# Fitting a minibinder to an SMI1/KNR4 family protein

The surface this binder covers is made mostly of loops and strands, with a small nonpolar patch among charged and polar side chains. It belongs to an SMI1/KNR4 family protein from Stutzerimonas nitrititolerans, and the sequence shown may be one domain of that protein.

Target: MNNWKYAKNNVTEVEIKEVESLSGFLLSDELKKVLIELNNGRPKNNLFDTKKAKGRVFEKLLSINKEDSENIFKTNESLSNQLPENMLALAADPFGNYICINKDQQAFLWLHETSELEATGKTMTGLIDSLYS

Starting binder: MEKKLTKAEKEIIERIDGRMAEDRALRFRLTKMIKAGSGDIAELRAERKETLEIMAVLFAIKEDIE

Structure prediction before any mutation:
């Protein structure tokens, strides 16, 4: 069982619609529930694998609250010239990389040093459910 | 929350978070310089790697406290 720390219980469907406007695609109902429940959260079991590397770190979900310094809107705006089109950064690692989704909710790790995407082979909710320690 | 942090622990976490944010910004700047071919690329890559190593230690300390 995974525990999430510092989750903010202050997100509604209104904020989710703003995220969908930002990304240009709809989020699945499953993912919306996760984002509402775990906004800004930091998982205790926080490791995941990509197709290229084991033991990547899922540090936190980016906040959907615009007043927060590390919010999803500022983050994606700052990455707009670096991420492929139709990608949305939803989470961060501690090293400056981001866990992103495409329109099909598939999760990738974007590496800021090389601009490479590492596929996880999972949806974002599948990735979150598989986090290990 | 499963653990209630002391005032001292909260202060240490705040300092770690601040340094981590600075190091992430530094790594973004180094990445831009490396991609632009601006400066000594080998030195820039070494600094970027050293900064990552520092961040890994800081994150490990933060996890031990939290």
């Amino acid at each position: 069982m995974n525990n999430w720390k510092y989750a903010k219980n202050n997100v509604t469907e209104v904020e989710i619609k703003e995220v969908e406007s930002l990304s240009g695609f709809l989020l699945s109902d499953e993912l919306k529930k996760v984002l509402i429940e775990l906004n800004n959260g930091r998982p205790k079991n926080n490791l995941f694998d990509t197709k290229k590397a084991k033991g990547r770190v899922f540090e936190k979900l980016l906040s959907i609250n615009k007043e927060d310094s590390e919010n999803i809107f500022k983050t994606n705006e700052s990455l707009s010239n670096q991420l492929p089109e139709n990608m949305l950064a939803l989470a961060a690692d501690p090293f400056g990389n981001y866990i992103c989704i495409n329109k099909d909710q598939q999760a990738f790790l974007w590496l800021h040093e090389t601009s490479e995407l590492e596929a996880t082979g999972k949806t974002m909710t599948g990735l979150i459910d598989s986090l290990y320690s | 929350m499963e653990k209630k942090l002391t005032k001292a622990e909260k202060e240490i976490i705040e300092r770690i978070d601040g340094r981590m944010a600075e190091d992430r910004a530094l790594r973004f700047r180094l990445t831009k310089m490396i991609k632009a071919g601006s400066g000594d690329i080998a030195e820039l890559r070494a600094e970027r790697k050293e900064t990552l190593e520092i961040m890994a230690v800081l994150f490990a300390i933060k996890e031990d406290i939290e």

The binder has 66 residues and presents two helices. The first reaches the target's Glu70, Pro94, His112 and Glu113, the second lies against its Val57, Glu59, Pro94 and Phe95, and the C-terminus meets its Lys5 and Tyr6.

Every structure and every effect on binding described here comes from computation, not experiment. Each step mutates the parent, meaning the best binder so far, and is compared with it.

## Step 1. Positions 24, 27 and 35

Changing arginine 24 to histidine, arginine 27 to glutamine and lysine 35 to serine makes the design far less likely to bind, by the model. In the parent, these first-helix residues form salt bridges to the target's Glu70 and Glu113 and hydrogen bonds to its His112 and Ser115. The variant cannot be placed reliably. Removing so much positive charge opposite acidic residues may be responsible, but no single mutation can be blamed.

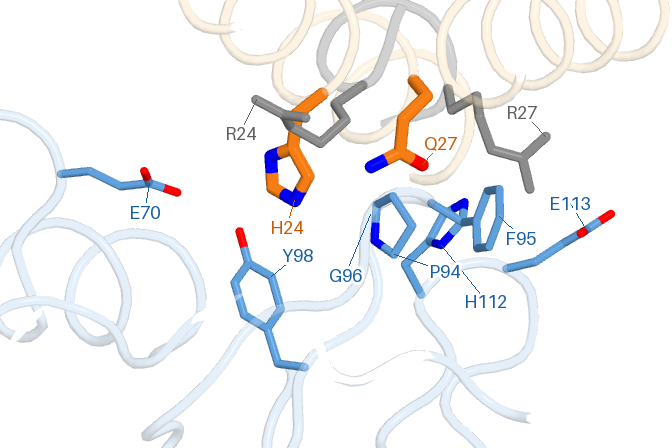
Arginine 24 to histidine and arginine 27 to glutamine, with old side chains gray, new ones orange and target residues, including Glu70, His112 and Glu113, blue. Each close-up shows one of several predicted models, with close polar atoms joined by dashes; some don't hold up in repeat predictions, and the text doesn't count them.

## Step 2. Position 1

Methionine 1 to histidine leaves the prediction about level. Neither side chain keeps steady contact with the target from this terminal loop, and the parent is retained.

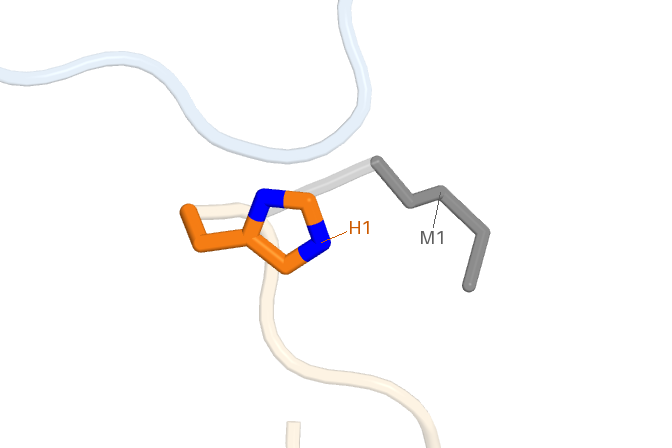
Methionine 1 to histidine, with the old binder laid onto the new pose and no target residue near enough to draw.

## Step 3. Positions 28 and 66

With phenylalanine 28 to arginine and glutamate 66 to aspartate, the design comes out ahead in the prediction and becomes the parent. Position 28 only grazes the target's His112, before and after. Asp66 preserves the terminal contacts with the target's Lys5 and Tyr6 and adds a salt bridge to Lys5, while the binder's Arg48 gains one to Glu113. The shorter acid may position its charge better, though the two mutations share the credit.

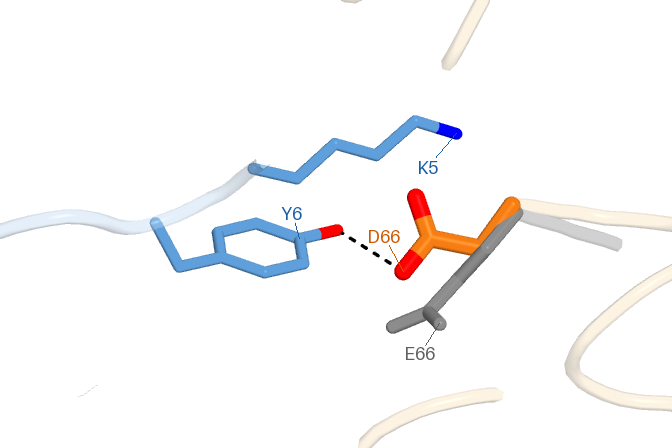
Glutamate 66 to aspartate beside the target's Lys5 and Tyr6.

## Step 4. Position 27

Arginine 27 to glutamate comes out far behind in the prediction. Arg27 forms a salt bridge with the target's Glu113, and the variant has no dependable pose. Repulsion between two neighboring acids is a plausible cause. A charge reversal does not show whether arginine itself is needed.

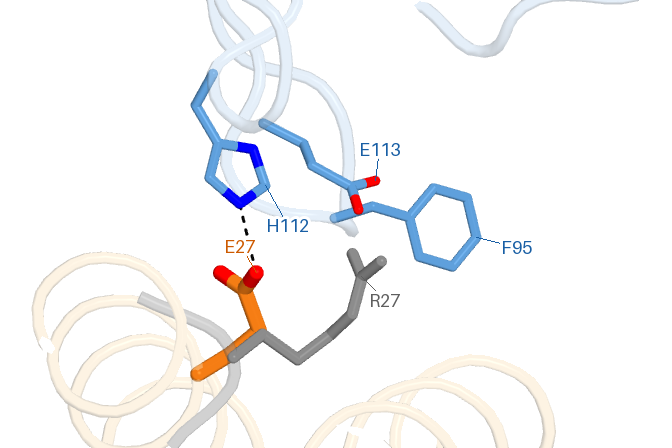
Arginine 27 to glutamate near the target's Phe95, His112 and Glu113.

## Step 5. Position 59

Phenylalanine 59 to tryptophan makes the design more likely to bind, by the model, and is carried forward. On the second helix, Phe59 rests against the target's Val57, Glu59 and Pro94. Tryptophan keeps these contacts and also reaches Phe95, so its larger ring probably covers the nonpolar patch more fully.

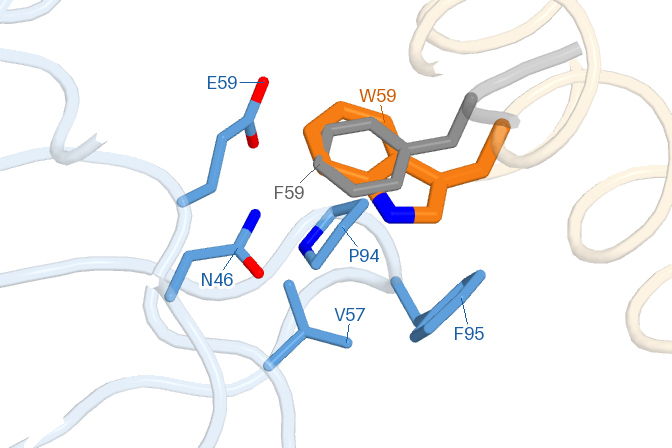
Phenylalanine 59 to tryptophan among the target's Val57, Glu59, Pro94 and Phe95.

## Step 6. Position 48

After arginine 48 to tryptophan, the design falls far behind in the prediction. The parent's Arg48 lies along the target's Glu113 and pairs with its charge, whereas the variant finds no convincing placement. A bulky, neutral ring cannot make that salt bridge and may also fit poorly.

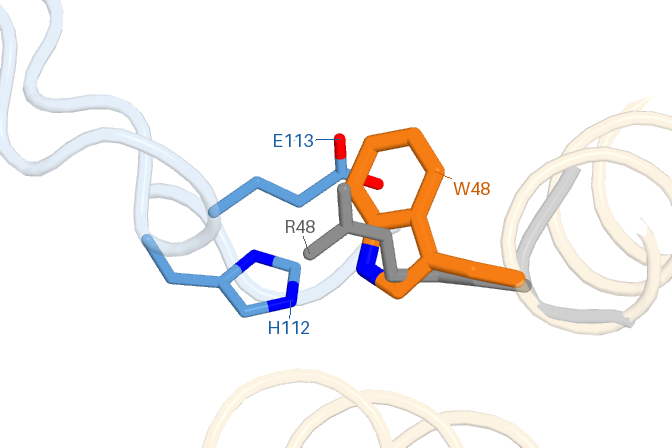
Arginine 48 to tryptophan near the target's His112 and Glu113, with the variant laid onto the earlier pose.

## Step 7. Positions 27, 48 and 63

Together, arginine 27 to tyrosine, arginine 48 to tyrosine and glutamate 63 to glutamine leave the design much less likely to bind, by the model. Both arginines pair with the target's Glu113 in the parent, and Glu63 hydrogen-bonds to its Asn46. The variant's pose is uncertain. The result echoes the aromatic replacement in step 6, without isolating any mutation.

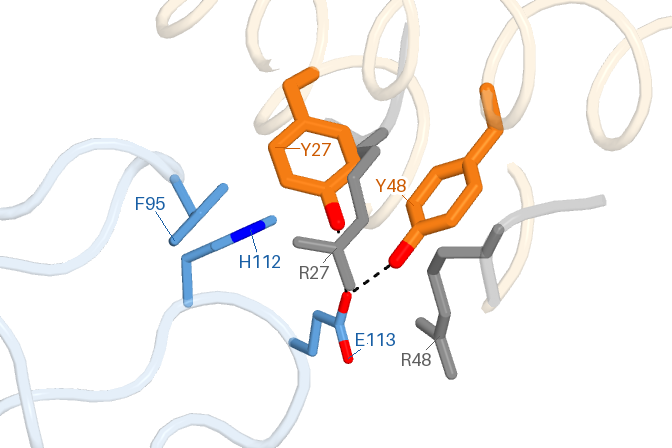
Arginine 27 to tyrosine and arginine 48 to tyrosine near the target's Phe95, His112 and Glu113.

## Step 8. Positions 20 and 28

Methionine 20 to serine with arginine 28 to tyrosine comes out far behind in the prediction. The parent's Met20 covers the target's Pro94 and Phe95, while Arg28 just brushes His112. No reliable complex emerges for the variant. Small, polar serine may leave the patch exposed, although the tyrosine could also contribute.

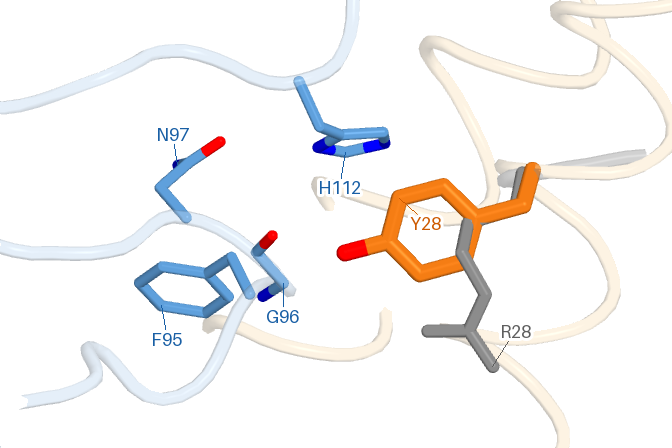
Arginine 28 to tyrosine near the target's Phe95, Gly96 and His112, with the variant laid onto the earlier pose.

## Step 9. Positions 55 and 66

Combining methionine 55 to tyrosine with aspartate 66 to histidine makes binding far less likely, by the model. In the parent, Met55 nestles against the target's Phe95, and Asp66 bonds to its Lys5 and Tyr6. The variant has no trustworthy pose. Crowding by the stiffer tyrosine or loss of the acidic side chain could each explain this.

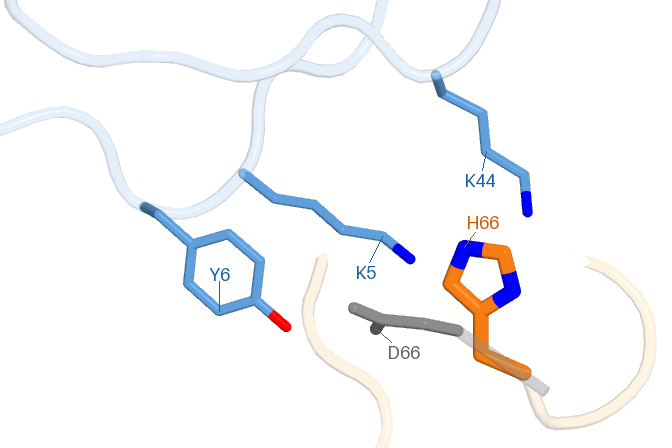
Aspartate 66 to histidine near the target's Lys5, Tyr6 and Lys44, with the variant laid onto the earlier pose.

## Step 10. Position 63

Glutamate 63 to threonine makes little difference to the prediction, so the parent stays. The hydrogen bond to the target's Asn46 disappears, while the binder's Lys35 gains one to Ser115. The Asn46 contact appears dispensable.

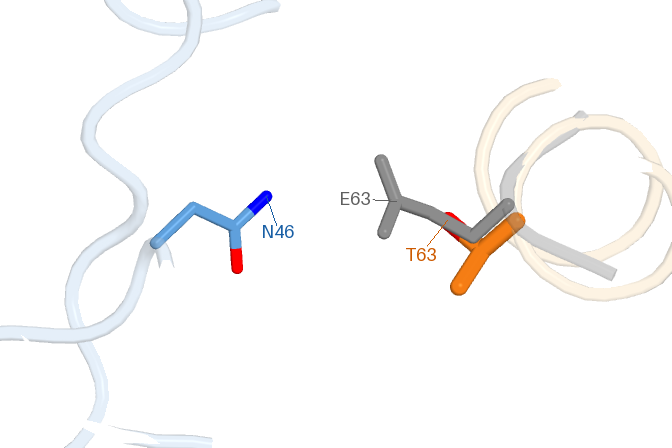
Glutamate 63 to threonine near the target's Asn46.

## Step 11. Positions 1 and 63

The design carrying methionine 1 to phenylalanine and glutamate 63 to arginine is far less likely to bind, by the model. A faint contact with the target's Asn3 and the bond to its Asn46 are lost, while the binder's Thr31 and Lys35 gain hydrogen bonds to His112 and Ser115. These contacts do not explain the drop, since Thr63 gives up the same Asn46 bond harmlessly.

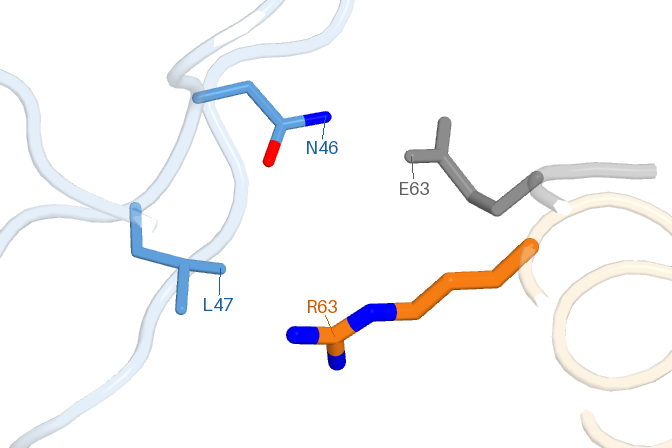
Glutamate 63 to arginine near the target's Asn46 and Leu47.

## Step 12. Positions 2 and 24

Glutamate 2 to aspartate and arginine 24 to lysine put the design ahead in the prediction, and both pass into the parent. Position 2 trades packing against the target's Tyr6 for a light touch on Lys5. Arg24 had bonded to the target's Pro94 backbone and lain against Phe95 and Gly96; Lys24 lies against Pro94 and Gly96 and forms a salt bridge with Glu59. Elsewhere, the binder's Lys35 gains its bond to Ser115, and Arg27 loses packing against Glu113. The new charge pair may help, but lysine is not tested alone.

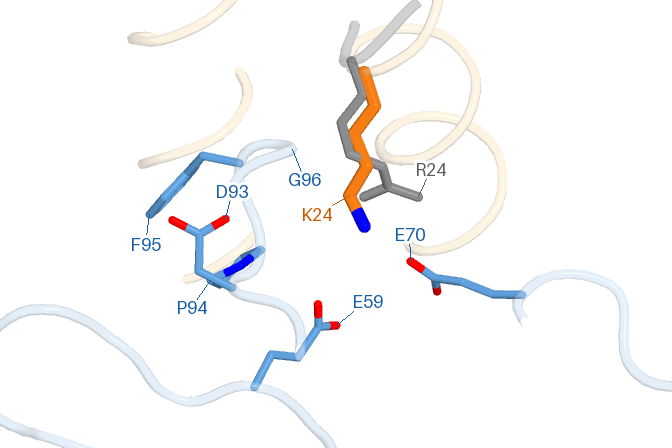
Arginine 24 to lysine among the target's Glu59, Glu70, Pro94 and Gly96.

## Step 13. Positions 2 and 28

With aspartate 2 to glutamate and arginine 28 to glutamate, the design comes out behind in the prediction. Position 2 stays at the fringe. The parent's Arg28 now hydrogen-bonds to the target's Tyr98, whereas Glu28 merely skims His112. The binder also loses Lys24's bridge to Glu59 and Arg27's contacts with His112, suggesting that the charge reversal unsettles the first helix.

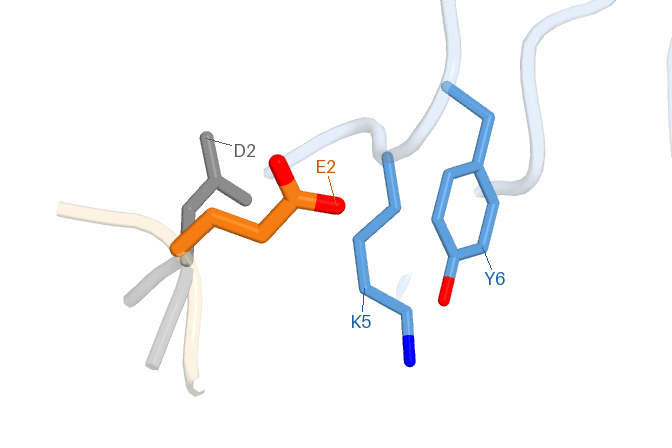
Aspartate 2 to glutamate near the target's Lys5 and Tyr6.

## Step 14. Positions 21, 27 and 31

Alanine 21 to leucine, arginine 27 to alanine and threonine 31 to serine yield a design more likely to bind, by the model, and it becomes the parent. Leu21 reaches the target's Glu70, which alanine did not. Ala27 gives up arginine's bonds to the target's Phe95 backbone, His112 and Glu113. Where Thr31 leaned on Glu113, Ser31 sits against His112 and hydrogen-bonds to its side chain and backbone.

The binder's Lys24 gains bonds to Glu70 and the Asp93 backbone, and Arg28 gains one to Ser78, although Leu52 leaves Phe95. Smaller residues at 27 and 31 may let the helix settle closer. The credit is shared, but Arg27 is evidently dispensable in this setting.

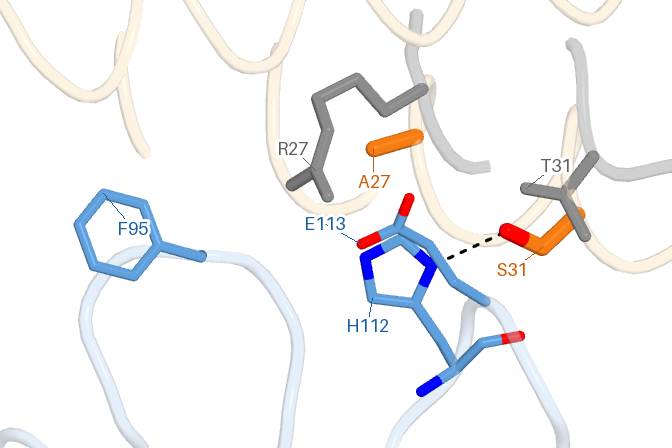
Arginine 27 to alanine and threonine 31 to serine beside the target's Phe95, His112 and Glu113.

## Step 15. Position 49

Lysine 49 to aspartate leaves the design about as likely to bind, by the model, and is not kept. Lys49 has no lasting target contact. Asp49 brings a like charge toward the target's Glu113, apparently at little cost in this peripheral position.

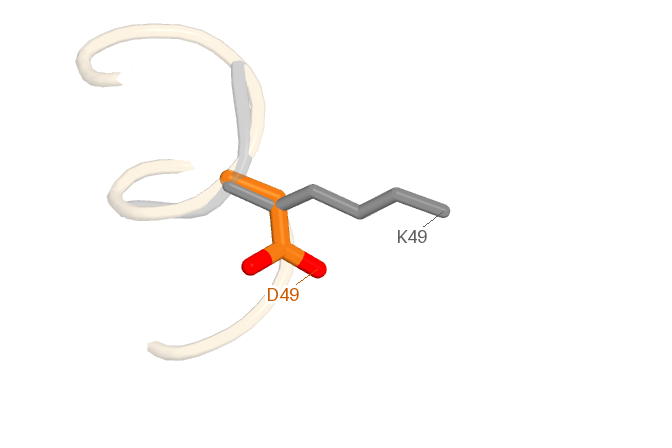
Lysine 49 to aspartate, with no target residue near enough to draw.

## Step 16. Positions 27 and 48

Pairing alanine 27 to leucine with arginine 48 to lysine sends the design far behind in the prediction. Lys48 preserves the packing and salt bridge with the target's Glu113. Leu27 presses against His112, which alanine only grazed, but the binder's Arg28 and Ser31 lose their packing there, and Ser31 loses its bond to that residue's backbone. Leucine may wedge these neighbors away, though a cost from lysine cannot be excluded.

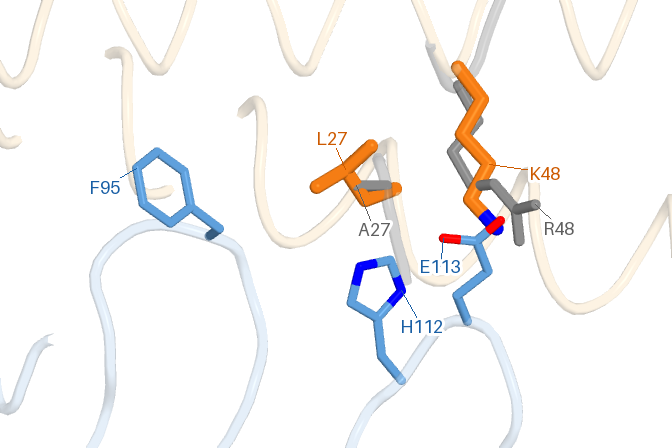
Alanine 27 to leucine and arginine 48 to lysine near the target's Phe95, His112 and Glu113.

## Step 17. Positions 35 and 55

Lysine 35 to arginine and methionine 55 to aspartate make the design much less likely to bind, by the model. The binder adopts a different pose, and Arg35 lacks lysine's hydrogen bond to the target's Ser115. Met55's contact with Phe95 gives way to an acid near the target's Glu59. Replacing nonpolar packing with repulsion is a plausible, though unisolated, cause.

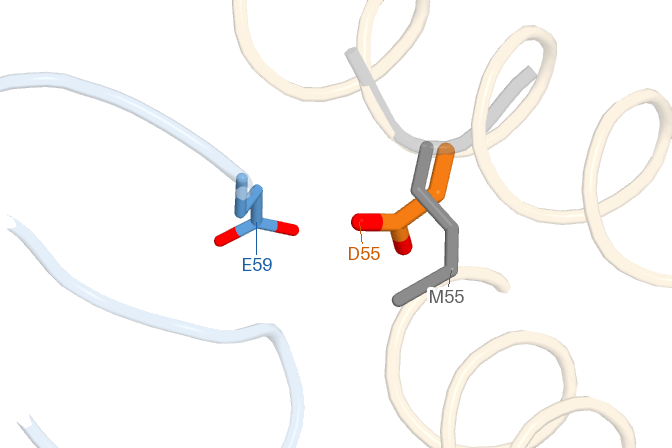
Methionine 55 to aspartate near the target's Glu59, with the old binder laid onto the new pose.

## Step 18. Positions 2, 21 and 66

The combination of aspartate 2 to asparagine, leucine 21 to isoleucine and aspartate 66 to glutamate comes out behind in the prediction. Position 2 remains marginal, and Ile21 only brushes the target's Ser69 and Glu70. Glu66 keeps the salt bridge to the target's Lys5 and the hydrogen bond to Tyr6, but loses the backbone bond to Lys5 and the packing against Tyr6. Looser fits at 21 and 66 may outweigh a new bridge from the binder's Lys62 to Glu59.

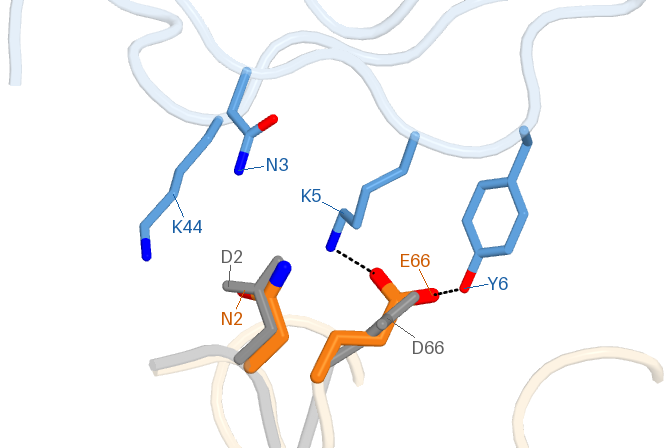
Aspartate 66 to glutamate and aspartate 2 to asparagine near the target's Asn3, Lys5, Tyr6 and Lys44.

## What the predictions favor

The best design is that of step 14, which also inherits the mutations of steps 3, 5 and 12. It comes out far ahead of the start in the prediction, with a confidently modelled interface.

Final binder: MDKKLTKAEKEIIERIDGRMLEDKALARRLSKMIKAGSGDIAELRAERKETLEIMAVLWAIKEDID

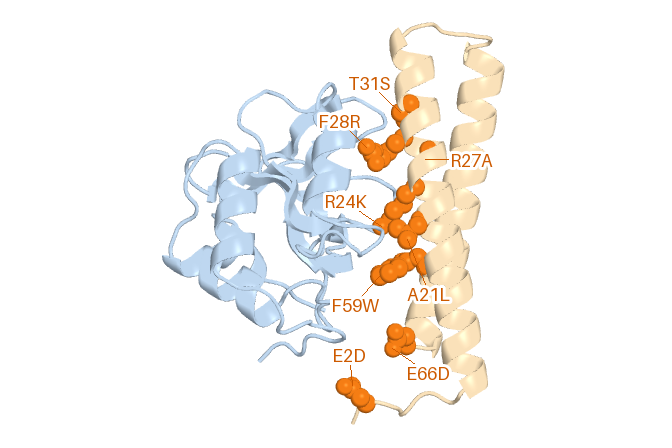
The whole final complex, with the target pale blue, the binder pale orange and side chains that differ from the start as orange spheres.

The predictions favor nonpolar cover over the target's Val57, Pro94 and Phe95, supplied by the binder's Met20, Met55 and Trp59. Tryptophan at 59 is the only improvement isolated by a single mutation.

Around this patch, they favor positive side chains: Lys24 for the target's Glu59 and Glu70, Arg48 for Glu113, Arg28 for hydrogen bonds to Ser78 and Tyr98, and Lys35 for Ser115. The target's His112 seems best served by a small residue at binder position 27 and a small hydrogen-bonding one at 31. At the edges, the binder's Leu21 suits Glu70, and its short, acidic Asp66 suits Lys5 and Tyr6.

The clearest things to avoid in the binder are glutamate at 27 and tryptophan at 48. Combined mutations also argue, less firmly, against acids at 28 or 55, serine at 20 and leucine in place of Ala27.